# Mutating a nanobody against TusB

The target was the tRNA 5-methylaminomethyl-2-thiouridine synthase TusB.

Target sequence: MLHIIKSEAGFQQAKTYLKKGDDVLFVESACYLAMSVDTTQEWQCYFLEQDMDARGLVTEGRKSLQVTDFKGFVELTERHIASTTWD

Starting nanobody, numbered sequentially rather than by an antibody scheme: EVQLVESGGGLVKPGGSLRLSCAASGFTFSDYYMAWFRQAPGKEREFVSAIRSSGRTYYADSVKGRFTISRDNAKNSLYLQMNSLRAEDTAVYYCARQSRYTISFSAENIGYWGQGTLVTVSS

Modelled complex:
């Protein structure tokens, strides 16, 4: 499943539903979580580059974090049967 | 088949410079994001730098301001200019192919590697 996280509050609600094989895409204000998210989980973290750039955020050097653009966002939605947005 | 061949490694004194090259073949080079990783003895392979197809660049904090990644799509080549080298930069440097749309900062998400070129920074 793809989880689209729009805020920190959305992430706190989503955390108990995340499973192995899920992808988690952080967008909008949730991109601030790039500085604190636990990278030891069995789900993959993606950060939308455009929203990172808009906030001056950088993710270089943090393991298991990935940065994708809108084309990558489309690829994530096509990779999963279902998606859920958390705000 | 995808091939990545690094060159330009060697022995250099602290404060010196080296330029690494990676010759790519077996894929449309200009479509893919590219990266450099390195592995010091006894350590895990770690991210150094990446470059998107558009030319946007990413750097590990430890090399920012000292290293410059670049690419020449006409020559199917990736480069790493390393300035102000320090002993802690001693490692085998690997050329890596990223994906078309996503930069990964972790070695476990990389599917294609070169053989590596050794850089030794020593008095």
């Amino acid at each position: 499943m793809l989880h689209i996280i729009k805020s920190e509050a959305g992430f706190q609600q989503a955390k108990t539903y995340l499973k192995k094989g899920d992808d988690v895409l952080f967008v909008e204000s949730a991109c601030y979580l790039a500085m604190s998210v636990d990278t030891t989980q069995e789900w993959q973290c993606y950060f939308l580059e455009q929203d990172m750039d808009a906030r001056g955020l950088v993710t270089e050097g943090r393991k298991s974090l990935q940065v994708t653009d809108f084309k990558g966002f489309v690829e994530l939605t096509e990779r999963h049967i279902a998606s859920t947005t958390w705000d | 088949e995808v091939q990545l061949v690094e060159s330009g490694g060697g022995l250099v004194k602290p404060g010196g410079s080296l330029r690494l090259s990676c010759a790519a073949s077996g894929f449309t080079f200009s479509d893919y994001y590219m990266a450099w990783f390195r592995q010091a003895p006894g350590k895990e392979r770690e991210f150094v730098s990446a470059i998107r197809s558009s030319g946007r660049t990413y750097y590990a904090d430890s090399v920012k301001g000292r290293f410059t990644i670049s690419r020449d799509n006409a020559k199917n080549s990736l480069y790493l200019q390393m300035n102000s080298l320090r002993a802690e930069d001693t490692a085998v440097y690997y050329c890596a192919r990223q994906s078309r749309y996503t930069i990964s900062f972790s070695a476990e998400n990389i599917g294609y590697w070169g053989q590596g070129t050794l850089v030794t920074v020593s008095s």

All structures and binding changes here come from a model's prediction of each variant's interface, not from measurement.

## 1. Y59K + I103L + N109R

The predicted binding call for Y59K + I103L + N109R was a gain, making this mutant the incumbent. In CDR3, Asn109 had only grazed the target's Gln44 and Gln66, whereas the longer arginine hydrogen-bonded to the first and packed against the second, a plausible source of the gain. Leu103 kept the main-chain hydrogen bond to target Val67. Lys59, like the tyrosine, hardly reached target Glu60, although the nanobody's Phe47 now rested against it.

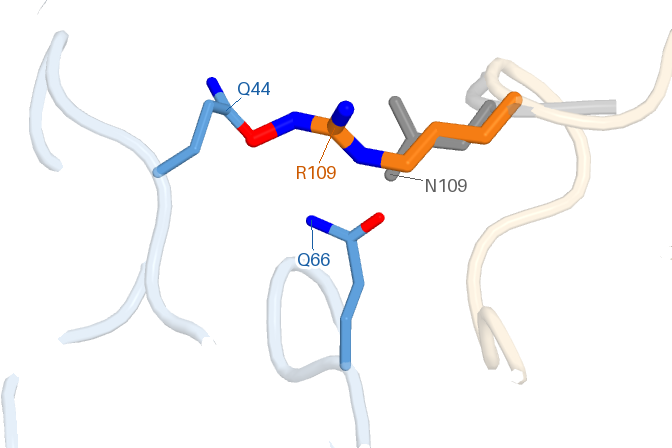
N109R, with the old side chain gray, the new one orange, and target Gln44 and Gln66 blue. The close-ups each come from a single predicted structure, whose polar contacts are dashed; some don't hold up in repeat predictions, and the text doesn't count them.

## 2. K59Y + F105Y

K59Y + F105Y seemed to diminish predicted affinity and was dropped. Phe105 had lain against the target's Glu60 and Val67, but the mutant could not be placed reliably. With no new contacts to inspect, the added hydroxyl could not be distinguished from the reversion at 59 as the cause.

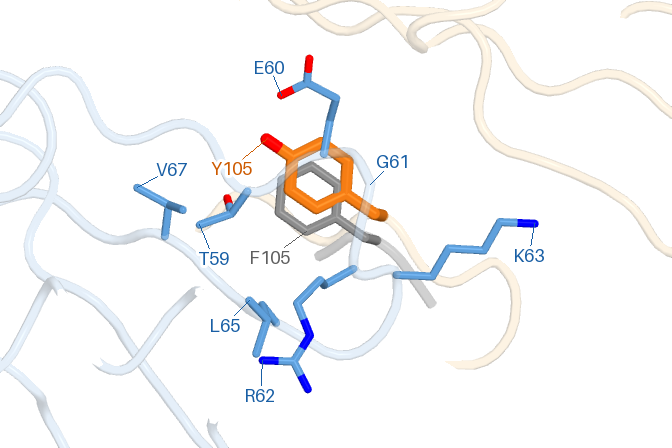
F105Y beside target residues Thr59 to Lys63, Leu65 and Val67.

## 3. R52S + Y101R + L103I

R52S + Y101R + L103I greatly weakened modelled binding, leaving no dependable complex. Arg52 in CDR2 had formed a salt bridge with target Glu49, which a short, neutral serine cannot replace. The Tyr101 ring had covered target Lys71 and Gly72, where arginine would bring like charges together. Either change could have been costly.

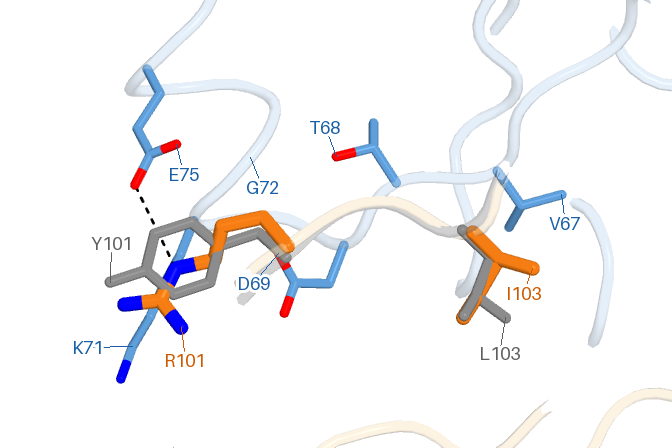
Y101R and L103I near target Val67, Asp69, Lys71 and Gly72.

## 4. R56T + L103K + S104M

With R56T + L103K + S104M, computed binding came out far weaker than for the incumbent, and the docking was uncertain. Threonine could not preserve Arg56's salt bridge to target Asp53. Lysine also put a charge where CDR3 had paired with target Val67, and methionine added bulk where serine had skimmed target Leu65 and Gln66. All three mutations were suspects.

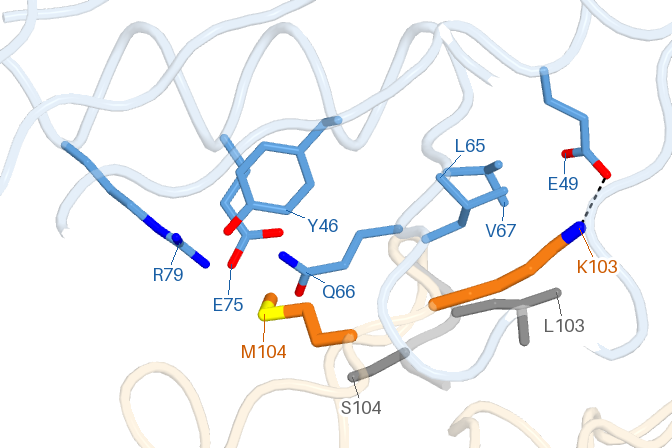
L103K and S104M with target residues including Leu65, Gln66 and Val67.

## 5. L103I + F105A + R109D

The prediction for L103I + F105A + R109D was a large loss of binding, with no trustworthy pose. Alanine removed the ring that had met target Glu60 and Val67, and aspartate was probably too short to replace arginine against target Gln44 and Gln66. Ile103, already accommodated in the starting design, was a less likely cause.

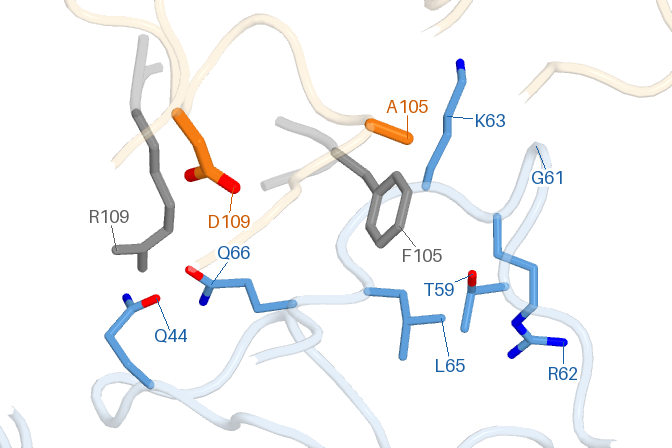
F105A and R109D near target Gln44, Thr59, Lys63 and Gln66.

## 6. T102V + F105Y

T102V + F105Y seemed to leave predicted affinity intact, and the incumbent stayed. Valine kept threonine's packing against target Tyr46 and Gln66 but, lacking a hydroxyl, lost the hydrogen bond to Thr68. Tyr105 hydrogen-bonded to target Thr59 and spread along the adjoining loop. Elsewhere, Phe47 left target Glu60 and Tyr101 lost its backbone bond to target Asp69, so gains and losses may have cancelled.

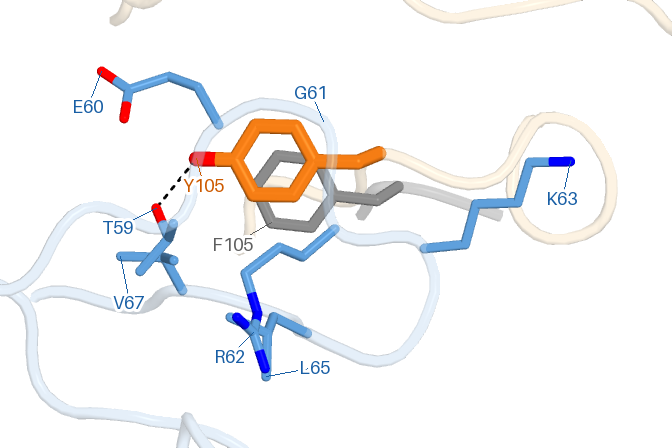
F105Y against the target loop around Thr59, Glu60, Arg62 and Leu65.

## 7. S104L + F105G + R109D

S104L + F105G + R109D sharply weakened computed binding, and no convincing complex emerged. As in mutant 5, the nanobody gave up both the ring facing target Glu60 and Val67 and the arginine reaching target Gln44. Glycine may also have loosened CDR3, while the effect of a bulkier residue at 104 could not be separated out.

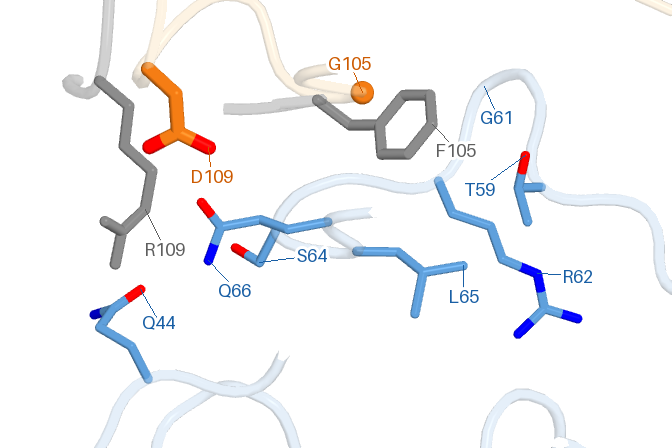
F105G and R109D with target Gln44, Thr59, Ser64 and Gln66.

## 8. T102Y + R109T

With T102Y + R109T, predicted binding came out weaker than for the incumbent. Tyr102 lay against target Tyr46 and Thr68 but lost threonine's hydrogen bond to Thr68 and its packing with Gln66. The short Thr109 made no lasting contact, and Tyr101's backbone bond to target Asp69 disappeared. New packing between Leu103 and target Val67 apparently did not compensate.

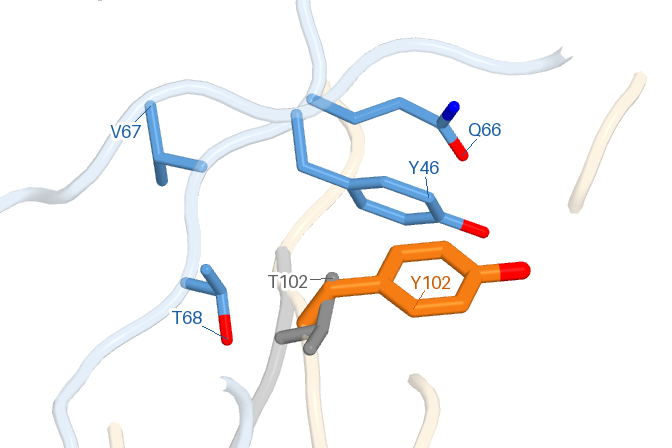
T102Y among target Tyr46, Gln66, Val67 and Thr68.

## 9. T57I + Y101F

The computed binding call for T57I + Y101F was no change, and neither mutation was kept. Position 57 had no stable hold on the target with either residue. Phe101 reproduced tyrosine's packing against the helical target residues Lys71 and Gly72, along with its backbone bonds to Thr68 and Asp69, suggesting that the hydroxyl was dispensable.

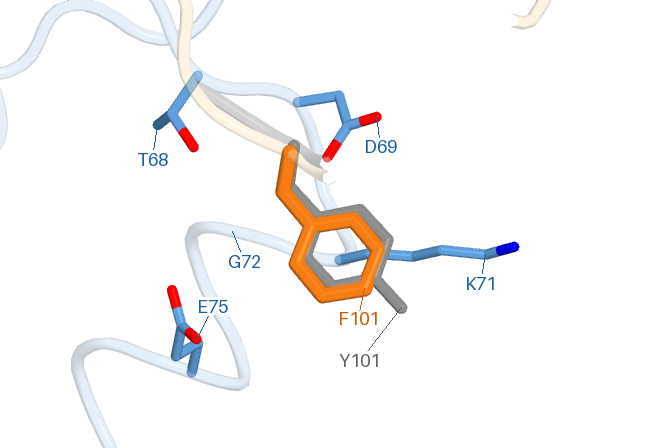
Y101F beside target Thr68, Asp69, Lys71, Gly72 and Glu75.

## 10. Y33I + T102V + F105Y

Y33I + T102V + F105Y seemed to enhance predicted affinity greatly, and this mutant became the incumbent. Val102 sat against target Tyr46 and Gln66, and Tyr105 against target Thr59, Glu60 and Lys63.

Only Y33I distinguished it from mutant 6, so the CDR1 mutation made the difference in this background. Yet Tyr33 had merely brushed target Glu49 and Asp69, and isoleucine made no persistent contact, so the effect was probably indirect. Removing the ring may have made room for Arg52, which gained a hydrogen bond to the backbone of target Val67.

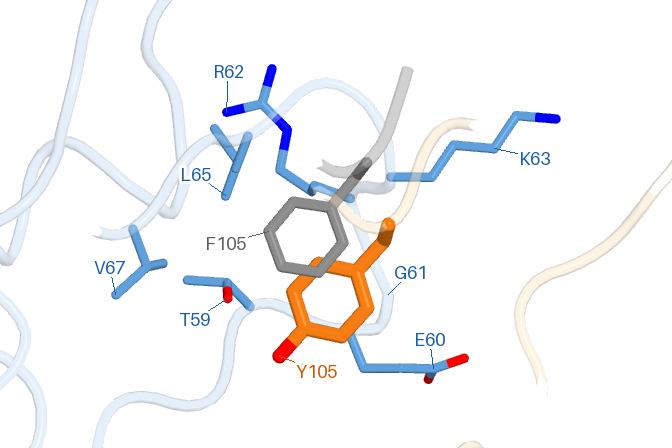
F105Y with target residues including Thr59, Glu60 and Lys63.

## 11. R56L + V102I + R109E

R56L + V102I + R109E severely weakened modelled binding. Leucine forfeited Arg56's salt bridges to target Glu49 and Asp53, and Glu109 scarcely reached target Gln44 and Gln66. Ile102 stayed on target Tyr46 while trading Gln66 for Leu76. Losing the arginines, especially the one facing the acidic helix, looked more damaging than enlarging the valine.

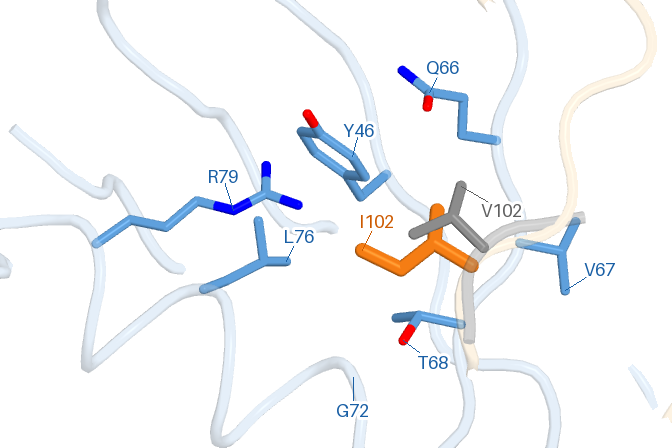
V102I near target Tyr46, Gln66 and Leu76.

## 12. R52G + Y58W + S106N

With R52G + Y58W + S106N, predicted binding came out much weaker than for the incumbent, without a credible pose. Glycine removed the side chain that had formed salt bridges with target Glu49 and Asp69, and tryptophan lacked the hydroxyl through which Tyr58 probably bonded to Glu49. Ser106 had held target Lys63 through its backbone, which asparagine could in principle also do, so suspicion fell on CDR2.

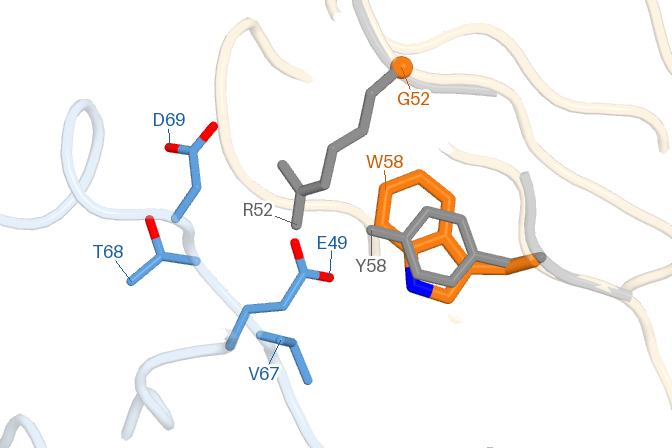
R52G and Y58W laid onto the incumbent's pose, near target Glu49, Val67 and Asp69.

## 13. R52Y + R56H + Y58N

The modelled result for R52Y + R56H + Y58N was a large loss of binding, and the nanobody's placement was unresolved. All three original residues had converged on target Glu49, with the arginines also reaching Asp53 and Asp69. The replacements can donate hydrogen bonds but carry little or no charge, suggesting that polarity alone did not satisfy this acidic patch.

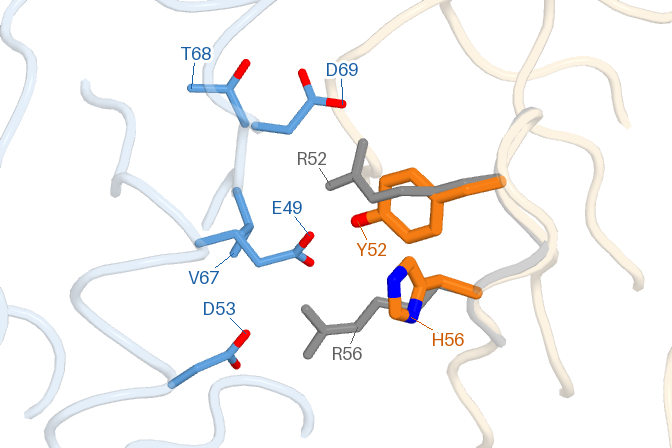
R52Y and R56H superimposed on the incumbent's pose, beside target Glu49, Asp53 and Asp69.

## 14. R52S + Y101E + Y105A

R52S + Y101E + Y105A seemed to diminish computed affinity drastically, and no reliable arrangement was found. Besides Arg52's salt bridges, the mutant gave up the ring at 101 on the target's Lys71, Gly72 and Glu75, and the ring at 105 on its Thr59 loop. Glu101 might also have been repelled by target Glu75.

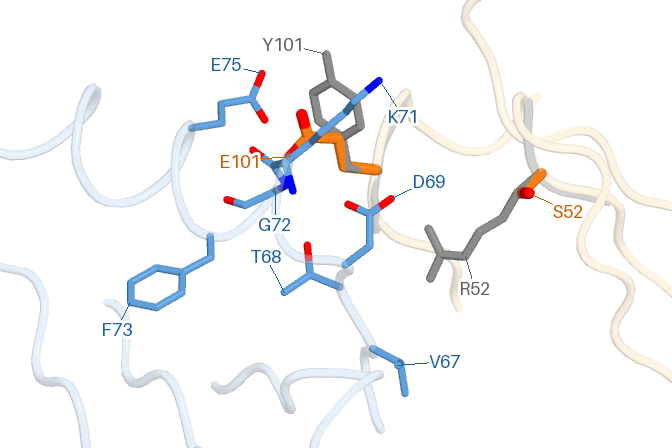
Y101E and R52S overlaid on the incumbent's pose, with target Asp69, Lys71, Gly72 and Glu75.

## 15. I33L + L103I + Y105F

I33L + L103I + Y105F left predicted binding essentially unchanged, so the incumbent stood. Leu33 also lacked a stable contact, Ile103 kept the backbone pairing with target Val67, and Phe105 stayed on target Thr59 and Glu60 while exchanging Lys63 for Val67. Phe47 returned to target Glu60. Arg52 lost its bond to the Val67 backbone, which argued against that bond alone explaining mutant 10.

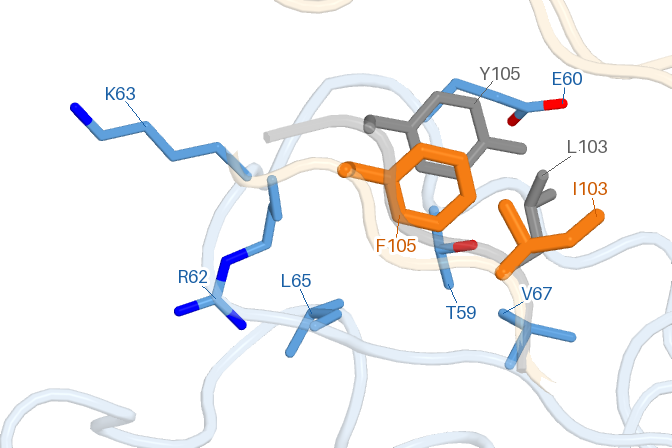
Y105F and L103I beside target Thr59, Glu60, Lys63 and Val67.

## 16. V102Y + R109F

With V102Y + R109F, computed binding came out far stronger than for the incumbent, and both mutations were carried forward. Tyr102 kept valine's contacts with target Tyr46 and Gln66, extended over Thr68, Gly72 and Leu76, and hydrogen-bonded to Glu75 and the Gly72 backbone. Phe109 gave up the bond to target Gln44 but lay against Ser64 and Gln66. The nanobody's Glu108 and Asp61 gained hydrogen bonds to target Ser64 and Glu60, respectively.

Tyrosine's length and hydroxyl seemed well suited to spanning strand and helix. It had not reached that helix in mutant 8, however, so its value probably depended on Phe109 or on the mutations adopted in between.

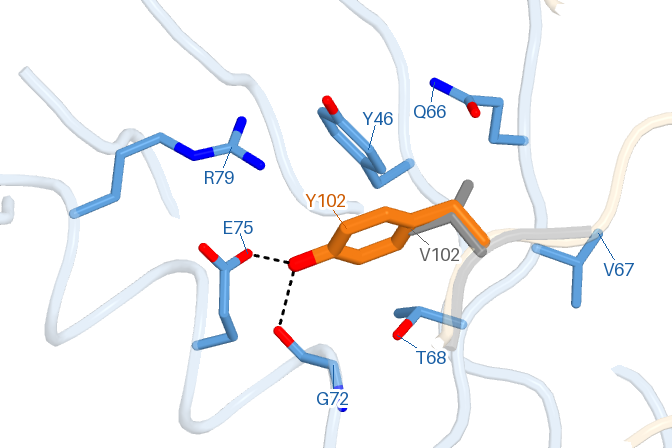
V102Y among target Tyr46, Gln66, Thr68, Gly72 and Glu75.

## 17. Y102M + L103V + F109H

The predicted binding call for Y102M + L103V + F109H was a large loss. Methionine still touched target Tyr46, Gly72 and Leu76, but lacked tyrosine's hydrogen bonds and its packing with Gln66 and Thr68. Val103 and His109 retained their predecessors' contacts, although Glu108 lost part of its grip on target Ser64. Hydrophobic reach at 102 may not have sufficed without the polar anchor.

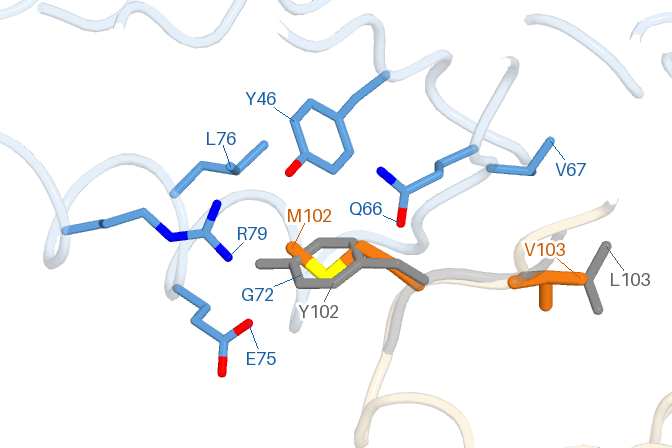
Y102M and L103V near target Tyr46, Val67, Gly72, Glu75 and Leu76.

## The best design and what TusB wants

Mutant 16 was the best overall, with far stronger predicted binding than the start. It carried Y33I + Y59K + T102Y + I103L + F105Y + N109F.

Final sequence: EVQLVESGGGLVKPGGSLRLSCAASGFTFSDYIMAWFRQAPGKEREFVSAIRSSGRTYKADSVKGRFTISRDNAKNSLYLQMNSLRAEDTAVYYCARQSRYYLSYSAEFIGYWGQGTLVTVSS

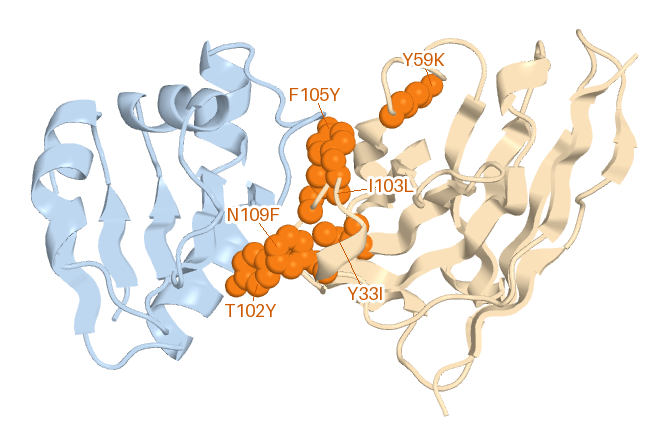
The final complex, with TusB pale blue, the nanobody pale orange and the mutated side chains as orange spheres.

The predictions favored a positively charged CDR2 against the target's Glu49, Asp53 and Asp69, with arginines at 52 and 56 and a hydrogen bond from Tyr58. In CDR1, they favored isoleucine or leucine over tyrosine at 33, apparently for indirect reasons.

In CDR3, they favored aromatic rings around a backbone pairing between position 103, either leucine or isoleucine, and target Val67. Tyrosine or phenylalanine served at 101 against the target helix and at 105 against its Thr59 loop. The best combination added Tyr102, bonded to target Gly72 and Glu75, together with Phe109 over target Ser64 and Gln66.

The changes to avoid were replacing either CDR2 arginine, shrinking 105 to alanine or glycine, charging 101 and making 109 acidic. Each recurred in large predicted losses, though always alongside other mutations, so their individual costs remained inferences.